Client: A proline sits in a loop at the centre of my site, on a GIY-YIG domain-containing protein. The target sequence is: MRNKRDTYVYELFDSRKIVYIGITDDLERREQEHLGEGKKFTSIRTMSPKLTKESALEREDERISQYQKGHNGRTPKYNKK

My starting nanobody, numbered sequentially along its chain, is: QVQLVESGGGLVQPGGSLRLSCAASGFTSSIDNMYWVRQAPGKGPEWLSHMYLKDGTTKYTDSVKGRFTISRDNAKNTLYLQMNSLKPDDTAVYYCVALTLKKGTVDYWGQGTQVTVSS

Co-folded model of the target and the binder:
């Protein structure tokens, strides 16, 4: 009845570099969408089990903030804003 | 059959410590990742910590970094969460989660153990 757990937080890597942080309910479909958009990456890795969408969004924001702390405030290559 | 059983929860005063355990059994595929997730009343599940079992790499959410430590005893197939400097905001049900990647991504959740931090 409440929010079901159906959403992963994931990262795209180009070799050892994080190039995108996002959420999805289907890792394979999302990977194909990224490839179709022309992004260059070597792997996709889930960073969470299935969470509610709200909780996954919170984790995604935290992960982007953690990245920014280590990269002079910059987001990953393919994350806009 | 797959089973994750958490234990070690209880009532503790602010500033105290607890060690949670999660015994894993019955897995026929390799476990790829293990996690601690908590859920406080009226809130969604909060991811706390993650261990990649292939190489032992660990990650933490900012609110617990420096206070909580995830670890594993490979011989006993048991995951631990050492919780120090506990605060009332840490009050929640704590879940152990195992994730397998063979034949798609599947996550398995324990029943949870209650942690209450109160004066």

How do they meet?

Consultant: Every structure and binding outcome here is computed, and none is measured. That proline, the target's Pro49, touches the binder's Tyr35, Val97, Asp107 and Trp109. Binder framework residues Trp47 and Tyr60 to Asp62 reach a target helix bearing Arg59, Glu62, Gln66 and Lys69. Each step is compared with the current lead, initially your starting design.

Client: Do His50Ile and Tyr52Asp, both in CDR2, make it bind better?

Consultant: No, predicted binding is far worse. The binder's His50 rests against target Met47, and its Tyr52 against target Arg45. With both replaced, no reliable complex emerges, and neither change can be singled out.

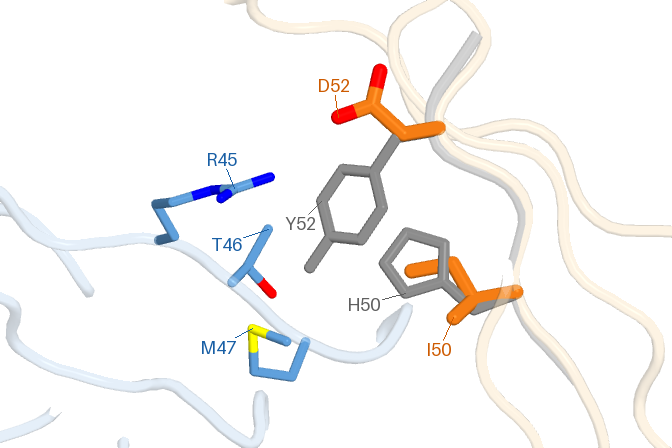
His50Ile and Tyr52Asp overlaid on the earlier pose, with old side chains gray, new ones orange, and target Arg45, Thr46 and Met47 blue. Each close-up shows one of several predicted models, with close polar atoms joined by dashes; the description keeps to bonds found in a majority of the models.

Client: Does Tyr52Phe with Val97Lys favour or disfavour binding?

Consultant: The pair strongly disfavours predicted binding, and the pose becomes uncertain. Phenylalanine keeps the ring that meets target Arg45, whereas lysine puts a long, charged chain where CDR3's Val97 touches target Pro49. Lysine seems the likelier problem, though it is not isolated.

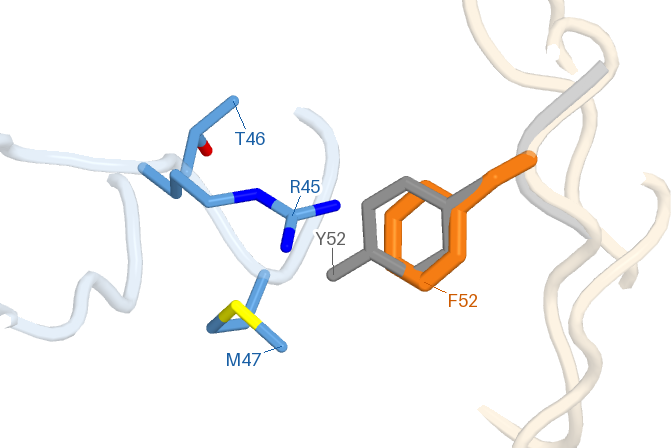
Tyr52Phe overlaid on the earlier pose, near target Arg45, Thr46 and Met47.

Client: Are Leu101Val and Asp107Glu, in CDR3, beneficial, detrimental or neutral?

Consultant: Beneficial in the prediction, so both enter the current lead. Binder position 101 has no lasting contact either way. Glu107 keeps the aspartate's packing on target Pro49 and Lys50 and its hydrogen bond to the Lys50 backbone, and adds a salt bridge to target Arg5. Its extra reach may help, but the changes come together and neighbouring contacts also shift.

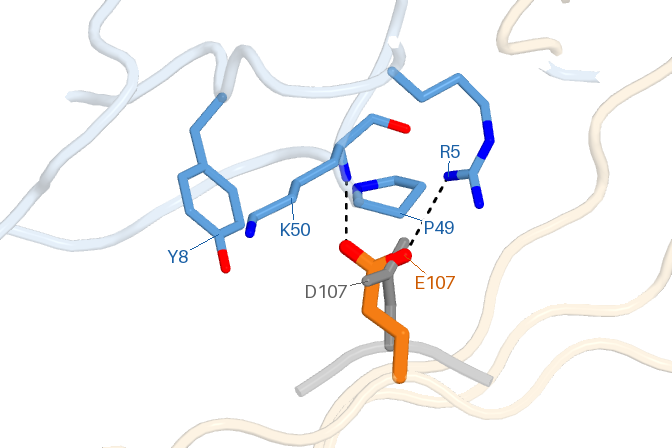
Asp107Glu beside target Arg5, Tyr8, Pro49 and Lys50.

Client: Does Gly104Pro improve binding?

Consultant: No, predicted binding stays about the same, and the change is not kept. Neither glycine nor proline holds a target contact from this CDR3 position. A few contacts appear elsewhere, including binder Lys103 against target Glu28, without evident benefit.

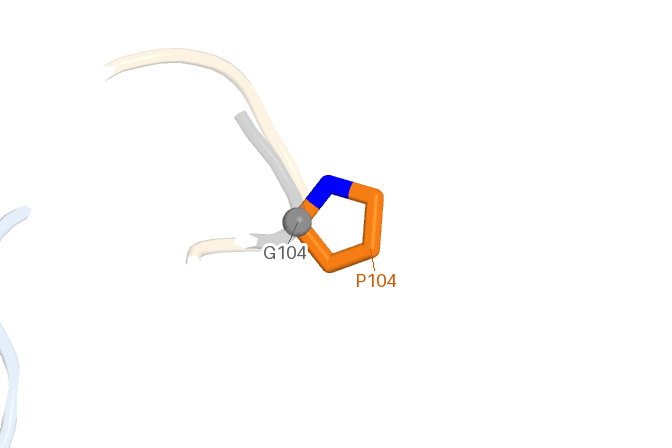
Gly104Pro, with no target residue near enough to draw.

Client: Which way do Leu99Ile and Glu107Tyr push binding?

Consultant: They heavily disfavour it in the model. Both CDR3 residues touch target Pro49 in the current lead, and the variant has no dependable pose. Tyrosine removes the charge facing target Arg5, while isoleucine moves a branch nearer the backbone; either could matter.

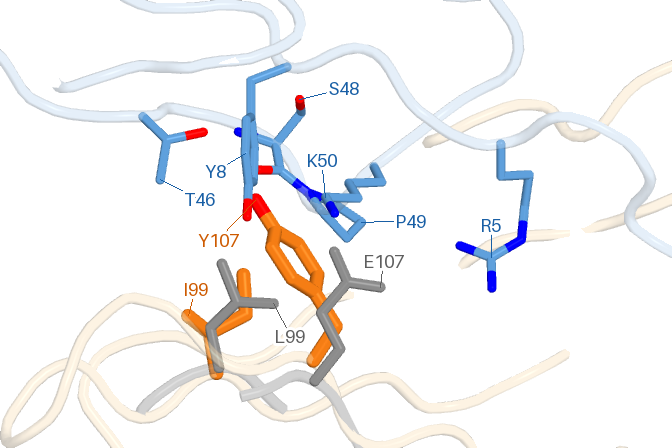
Leu99Ile and Glu107Tyr overlaid on the earlier pose, around target Arg5, Pro49 and Lys50.

Client: What label fits Tyr35Leu, in CDR1?

Consultant: Detrimental, by a large predicted margin. The binder's tyrosine lies across target Met47, Ser48 and Pro49, and leucine yields no convincing complex. Aromatic rings stack well against proline, so a smaller aliphatic chain probably covers this loop poorly.

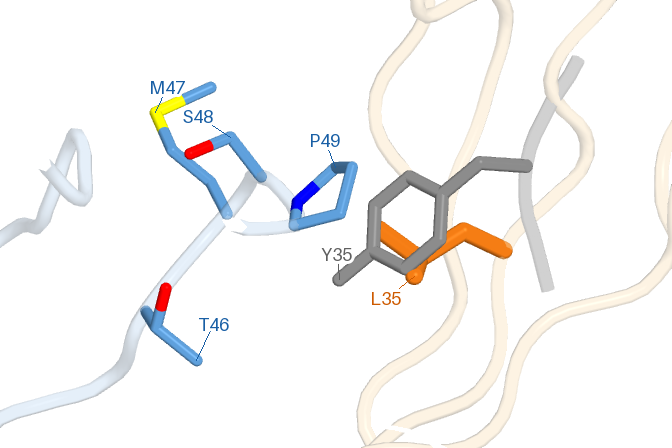
Tyr35Leu beside target Thr46, Met47, Ser48 and Pro49.

Client: Do Ser29Ile and Tyr52Asp raise binding?

Consultant: Yes, predicted binding rises greatly, and both join the current lead. CDR1 position 29 keeps no steady contact before or after. Asp52 replaces packing on target Arg45 with a salt bridge, a plausible source of the gain, though not isolated. This also casts suspicion on His50Ile in the first step, albeit in a different background.

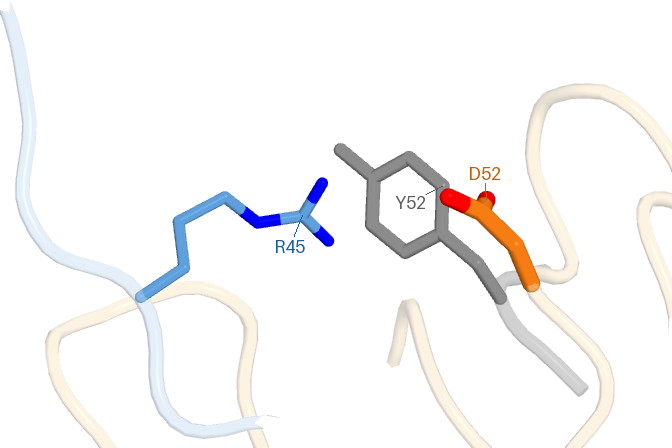
Tyr52Asp beside target Arg45.

Client: Is Leu99Gln favourable or unfavourable?

Consultant: It favours predicted binding and is carried forward. Leucine touches target Pro49; glutamine instead lies against target Thr46 and hydrogen-bonds to the Ser48 backbone. Binder Tyr35 gains a bond to that backbone too, although binder Lys103 loses a salt bridge with target Glu31. The amide seems to suit the loop's available polar groups.

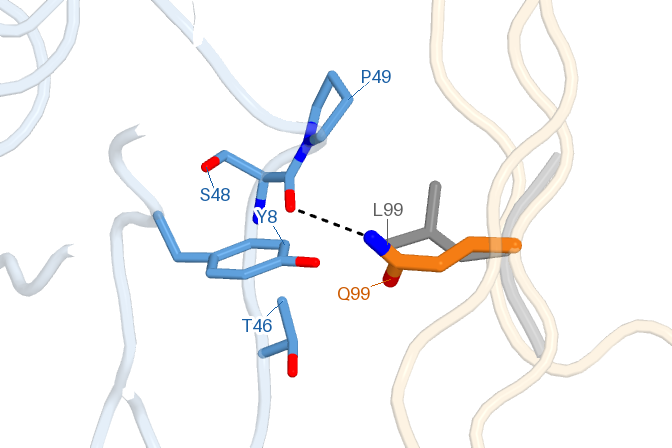
Leu99Gln among target Tyr8, Thr46, Ser48 and Pro49.

Client: How would you classify Asn33Asp with Thr105Pro?

Consultant: Strongly detrimental, as computed. Asn33 in CDR1 only grazes target Thr46, and Thr105 in CDR3 leans on target Tyr8. The pair adds a charge and constrains the backbone, and no trustworthy pose results. This step cannot separate their effects.

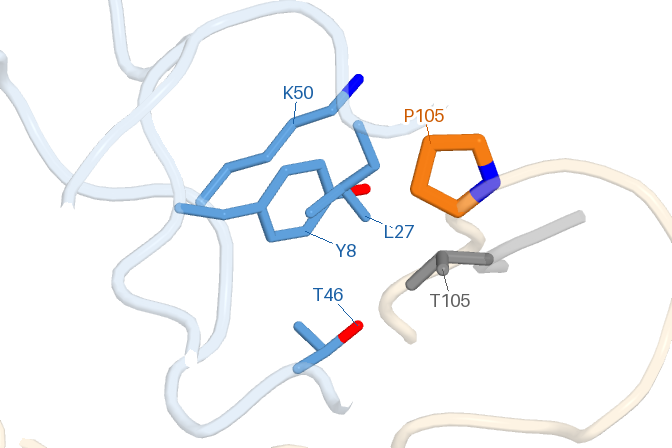
Thr105Pro overlaid on the earlier pose, near target Tyr8, Leu27, Thr46 and Lys50.

Client: Is binding better with Tyr35Arg and Glu107Phe?

Consultant: No, it is predicted to be much worse, with no settled pose. Both original residues touch target Pro49 and hydrogen-bond to the neighbouring backbone. Arginine lacks the tyrosine's ring and phenylalanine lacks the glutamate's polar tip, so both losses may contribute.

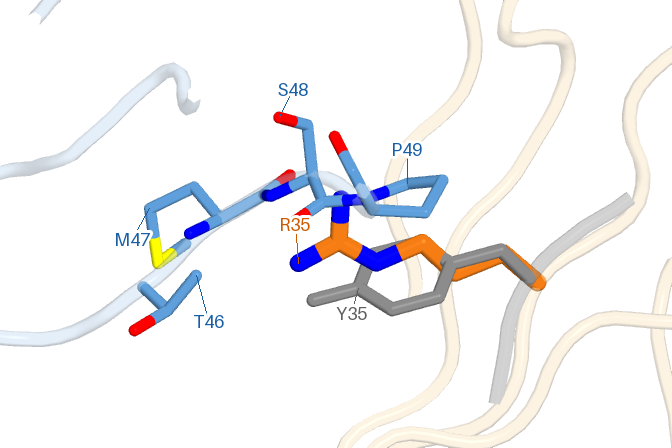
Tyr35Arg overlaid on the earlier pose, against target Met47, Ser48 and Pro49.

Client: Does Tyr35Met help or hinder?

Consultant: It greatly hinders modelled binding, leaving the placement unresolved. Methionine is hydrophobic and flexible, but offers neither a flat face for target Pro49 nor a hydroxyl for the Ser48 backbone. Hydrophobicity alone appears insufficient.

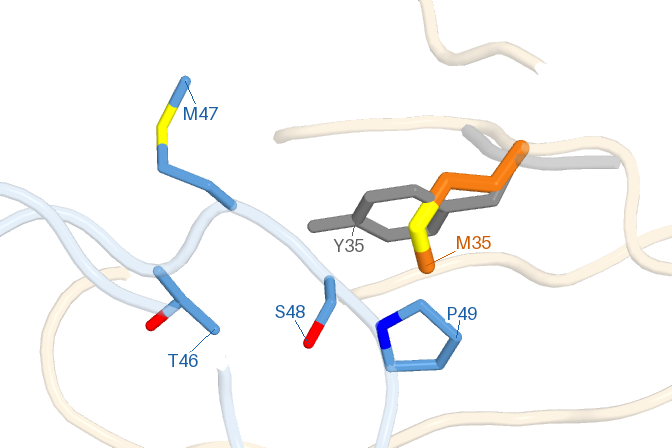
Tyr35Met overlaid on the earlier pose, near target Met47, Ser48 and Pro49.

Client: And the verdict on Tyr35Leu in the current lead?

Consultant: Again strongly detrimental in the prediction. The tyrosine now supplies a hydrogen bond to target Ser48 as well as packing, and leucine gives no credible complex. Since leucine also fares badly before that bond appears, the ring itself probably matters.

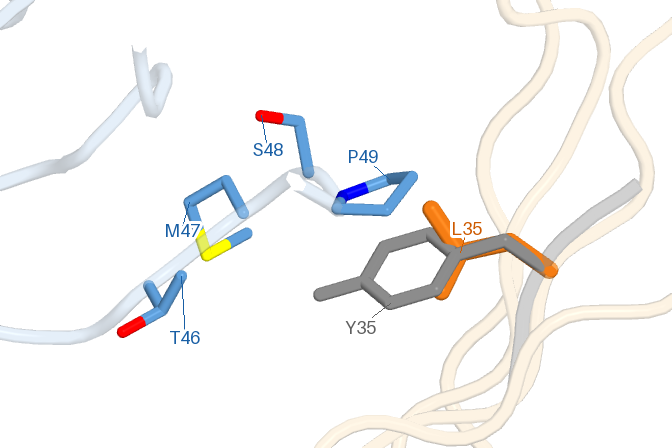
Tyr35Leu overlaid on the earlier pose, by target Thr46, Met47, Ser48 and Pro49.

Client: Does Tyr35Leu together with Lys59Ala strengthen binding?

Consultant: No, expected binding drops sharply, and the pose is unreliable. Lys59 in CDR2 touches target Met47 and sits near the like-charged target Arg63. Alanine removes that charge, but Tyr35Leu alone does comparable damage, so this says little about alanine.

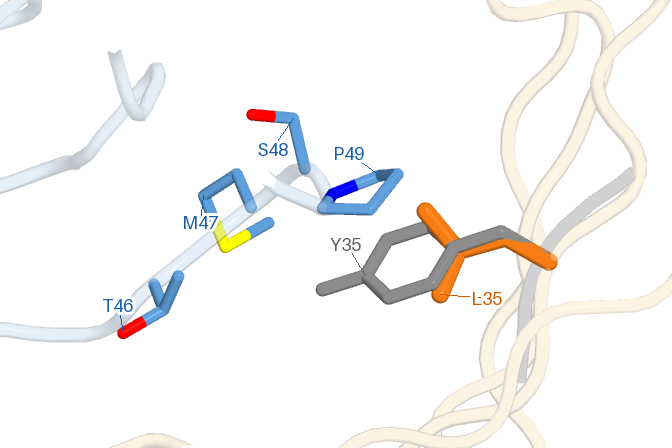
Tyr35Leu overlaid on the earlier pose, facing target Met47, Ser48 and Pro49.

Client: Does Ile31Asp favour or disfavour binding?

Consultant: It does neither in the model, and is left out. This CDR1 position has no persistent target contact with either side chain. Binder Gln99 picks up a hydrogen bond to target Thr46, with no clear advantage.

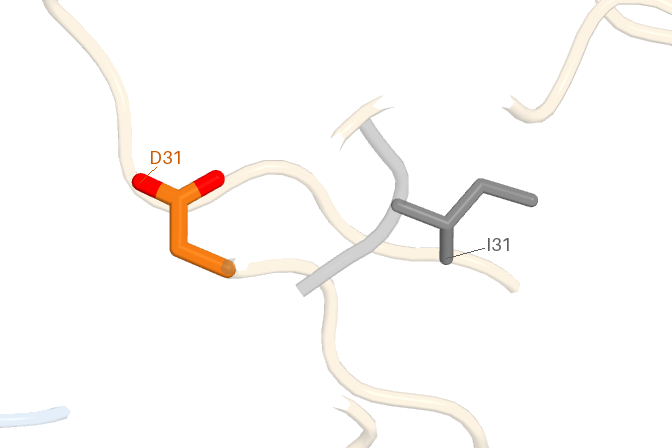
Ile31Asp with the old binder overlaid on the new pose and no target residue close enough to show.

Client: Which label goes with Lys59Arg and Gln99Arg?

Consultant: Detrimental, with far weaker predicted binding. Binder Arg59 gains a salt bridge to target Glu11 but stays near target Arg63. Binder Arg99 touches target Tyr8 and Thr46 without glutamine's bond to Ser48. Binder Tyr35 also loses its Ser48 bond, and binder Thr105 leaves Tyr8. Those losses may outweigh the new bridge, though neither change is isolated.

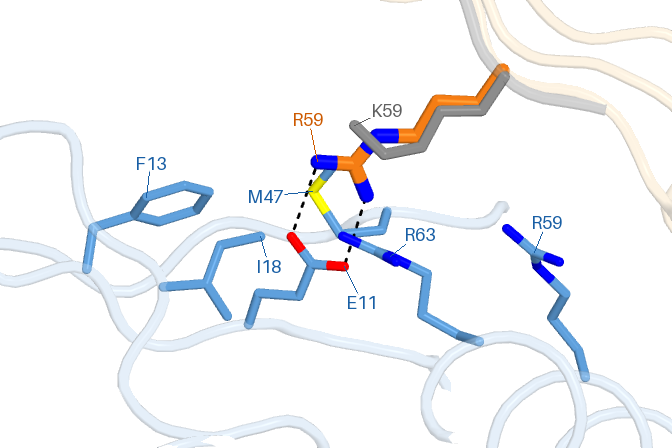
Lys59Arg among target Glu11, Met47, Arg59 and Arg63.

Client: Does Lys59Ile make it bind better?

Consultant: No, computed binding is roughly unchanged, so lysine stays. Isoleucine packs against target Arg63 and removes the like-charge pairing, but gives up the contact with target Met47. These effects may cancel.

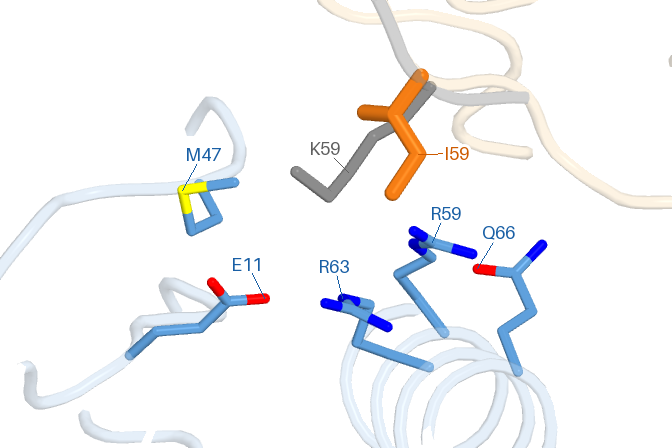
Lys59Ile near target Glu11, Met47, Arg63 and Gln66.

Client: Is Asn33Asp alone favourable or unfavourable?

Consultant: Strongly unfavourable in the prediction, with no reliable pose. The asparagine's faint contact with target Thr46 does not explain so large an effect. Aspartate may be poorly accommodated as a charge here, and it could account for the earlier result with Thr105Pro.

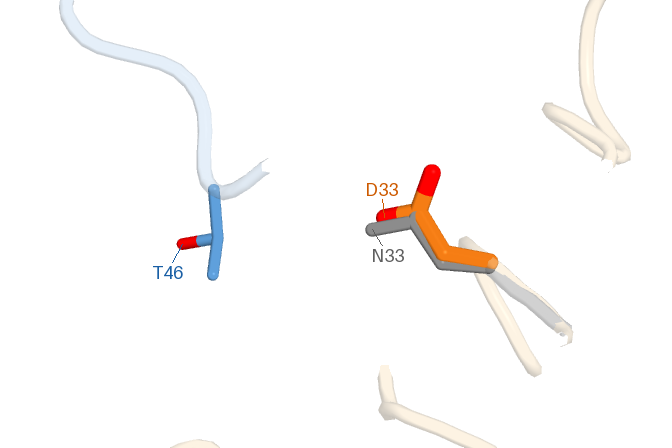
Asn33Asp overlaid on the earlier pose, beside target Thr46.

Client: Beneficial, detrimental or neutral for Asn33Met with His50Lys?

Consultant: Markedly detrimental, according to the model, which finds no secure placement. Methionine replaces a small amide near target Thr46, while lysine replaces the ring against target Met47. Every variant altering either position fares badly, but blame within this pair is uncertain.

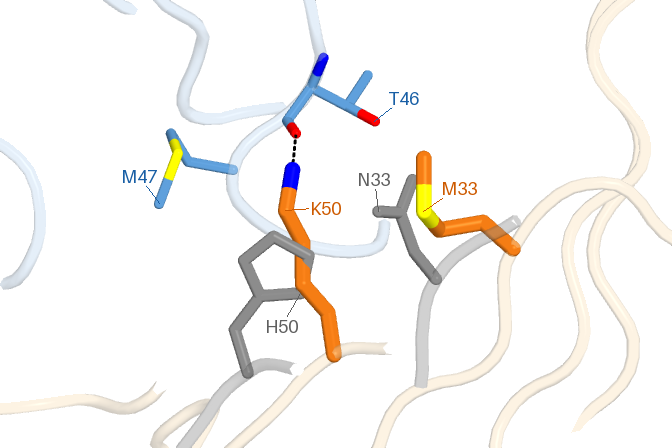
Asn33Met and His50Lys near target Thr46 and Met47.

Client: Do Tyr35Leu and Glu107Asp improve binding?

Consultant: No, predicted binding is far poorer, without a dependable complex. Aspartate at 107 contacts target Pro49 and Lys50 in the starting design, much as glutamate does now. Losing the binder's Tyr35 ring is probably explanation enough.

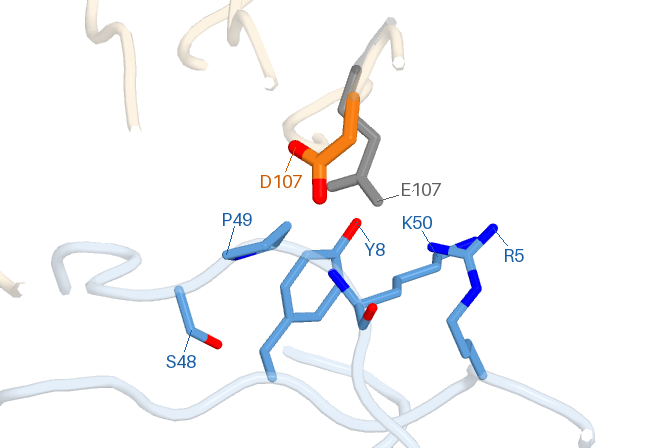
Glu107Asp overlaid on the earlier pose, near target Arg5, Pro49 and Lys50.

Client: Which design is best overall?

Consultant: The one carrying Ser29Ile, Tyr52Asp, Leu99Gln, Leu101Val and Asp107Glu. It has a confidently modelled interface and is predicted to bind far better than the start. Its sequence is: QVQLVESGGGLVQPGGSLRLSCAASGFTISIDNMYWVRQAPGKGPEWLSHMDLKDGTTKYTDSVKGRFTISRDNAKNTLYLQMNSLKPDDTAVYYCVAQTVKKGTVEYWGQGTQVTVSS

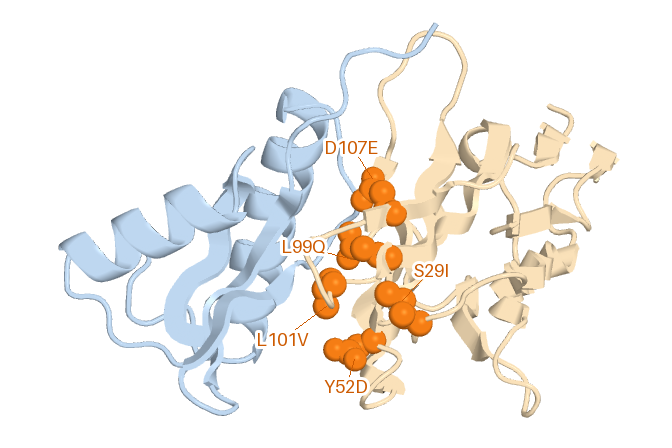
The final complex, with the target pale blue, the binder pale orange and side chains differing from the start as orange spheres.

Client: So what does this target want from a binder?

Consultant: The predictions favour close cover of the target's Met47 to Lys50 loop, with hydrogen bonds to its backbone. On the binder, that means tyrosine at 35, glutamine at 99 and glutamate at 107, with Val97 and Trp109 against target Pro49 and His50 against target Met47. Aspartate at binder position 52 accompanies the largest gain, although its bridge to target Arg45, like Glu107's to target Arg5, is not a steady contact in the final model.

The binder's Pro45, Trp47 and Tyr60 to Asp62 hold the target helix throughout, but no step probes them. Binder positions 31, 59 and 104 tolerate the single changes tried, without gain. The predictions argue against leucine or methionine at 35 and aspartate at 33. Less certainly, because these changes come in pairs, they discourage replacing His50, positive charges at 97 or 99, and aromatic rings at 107.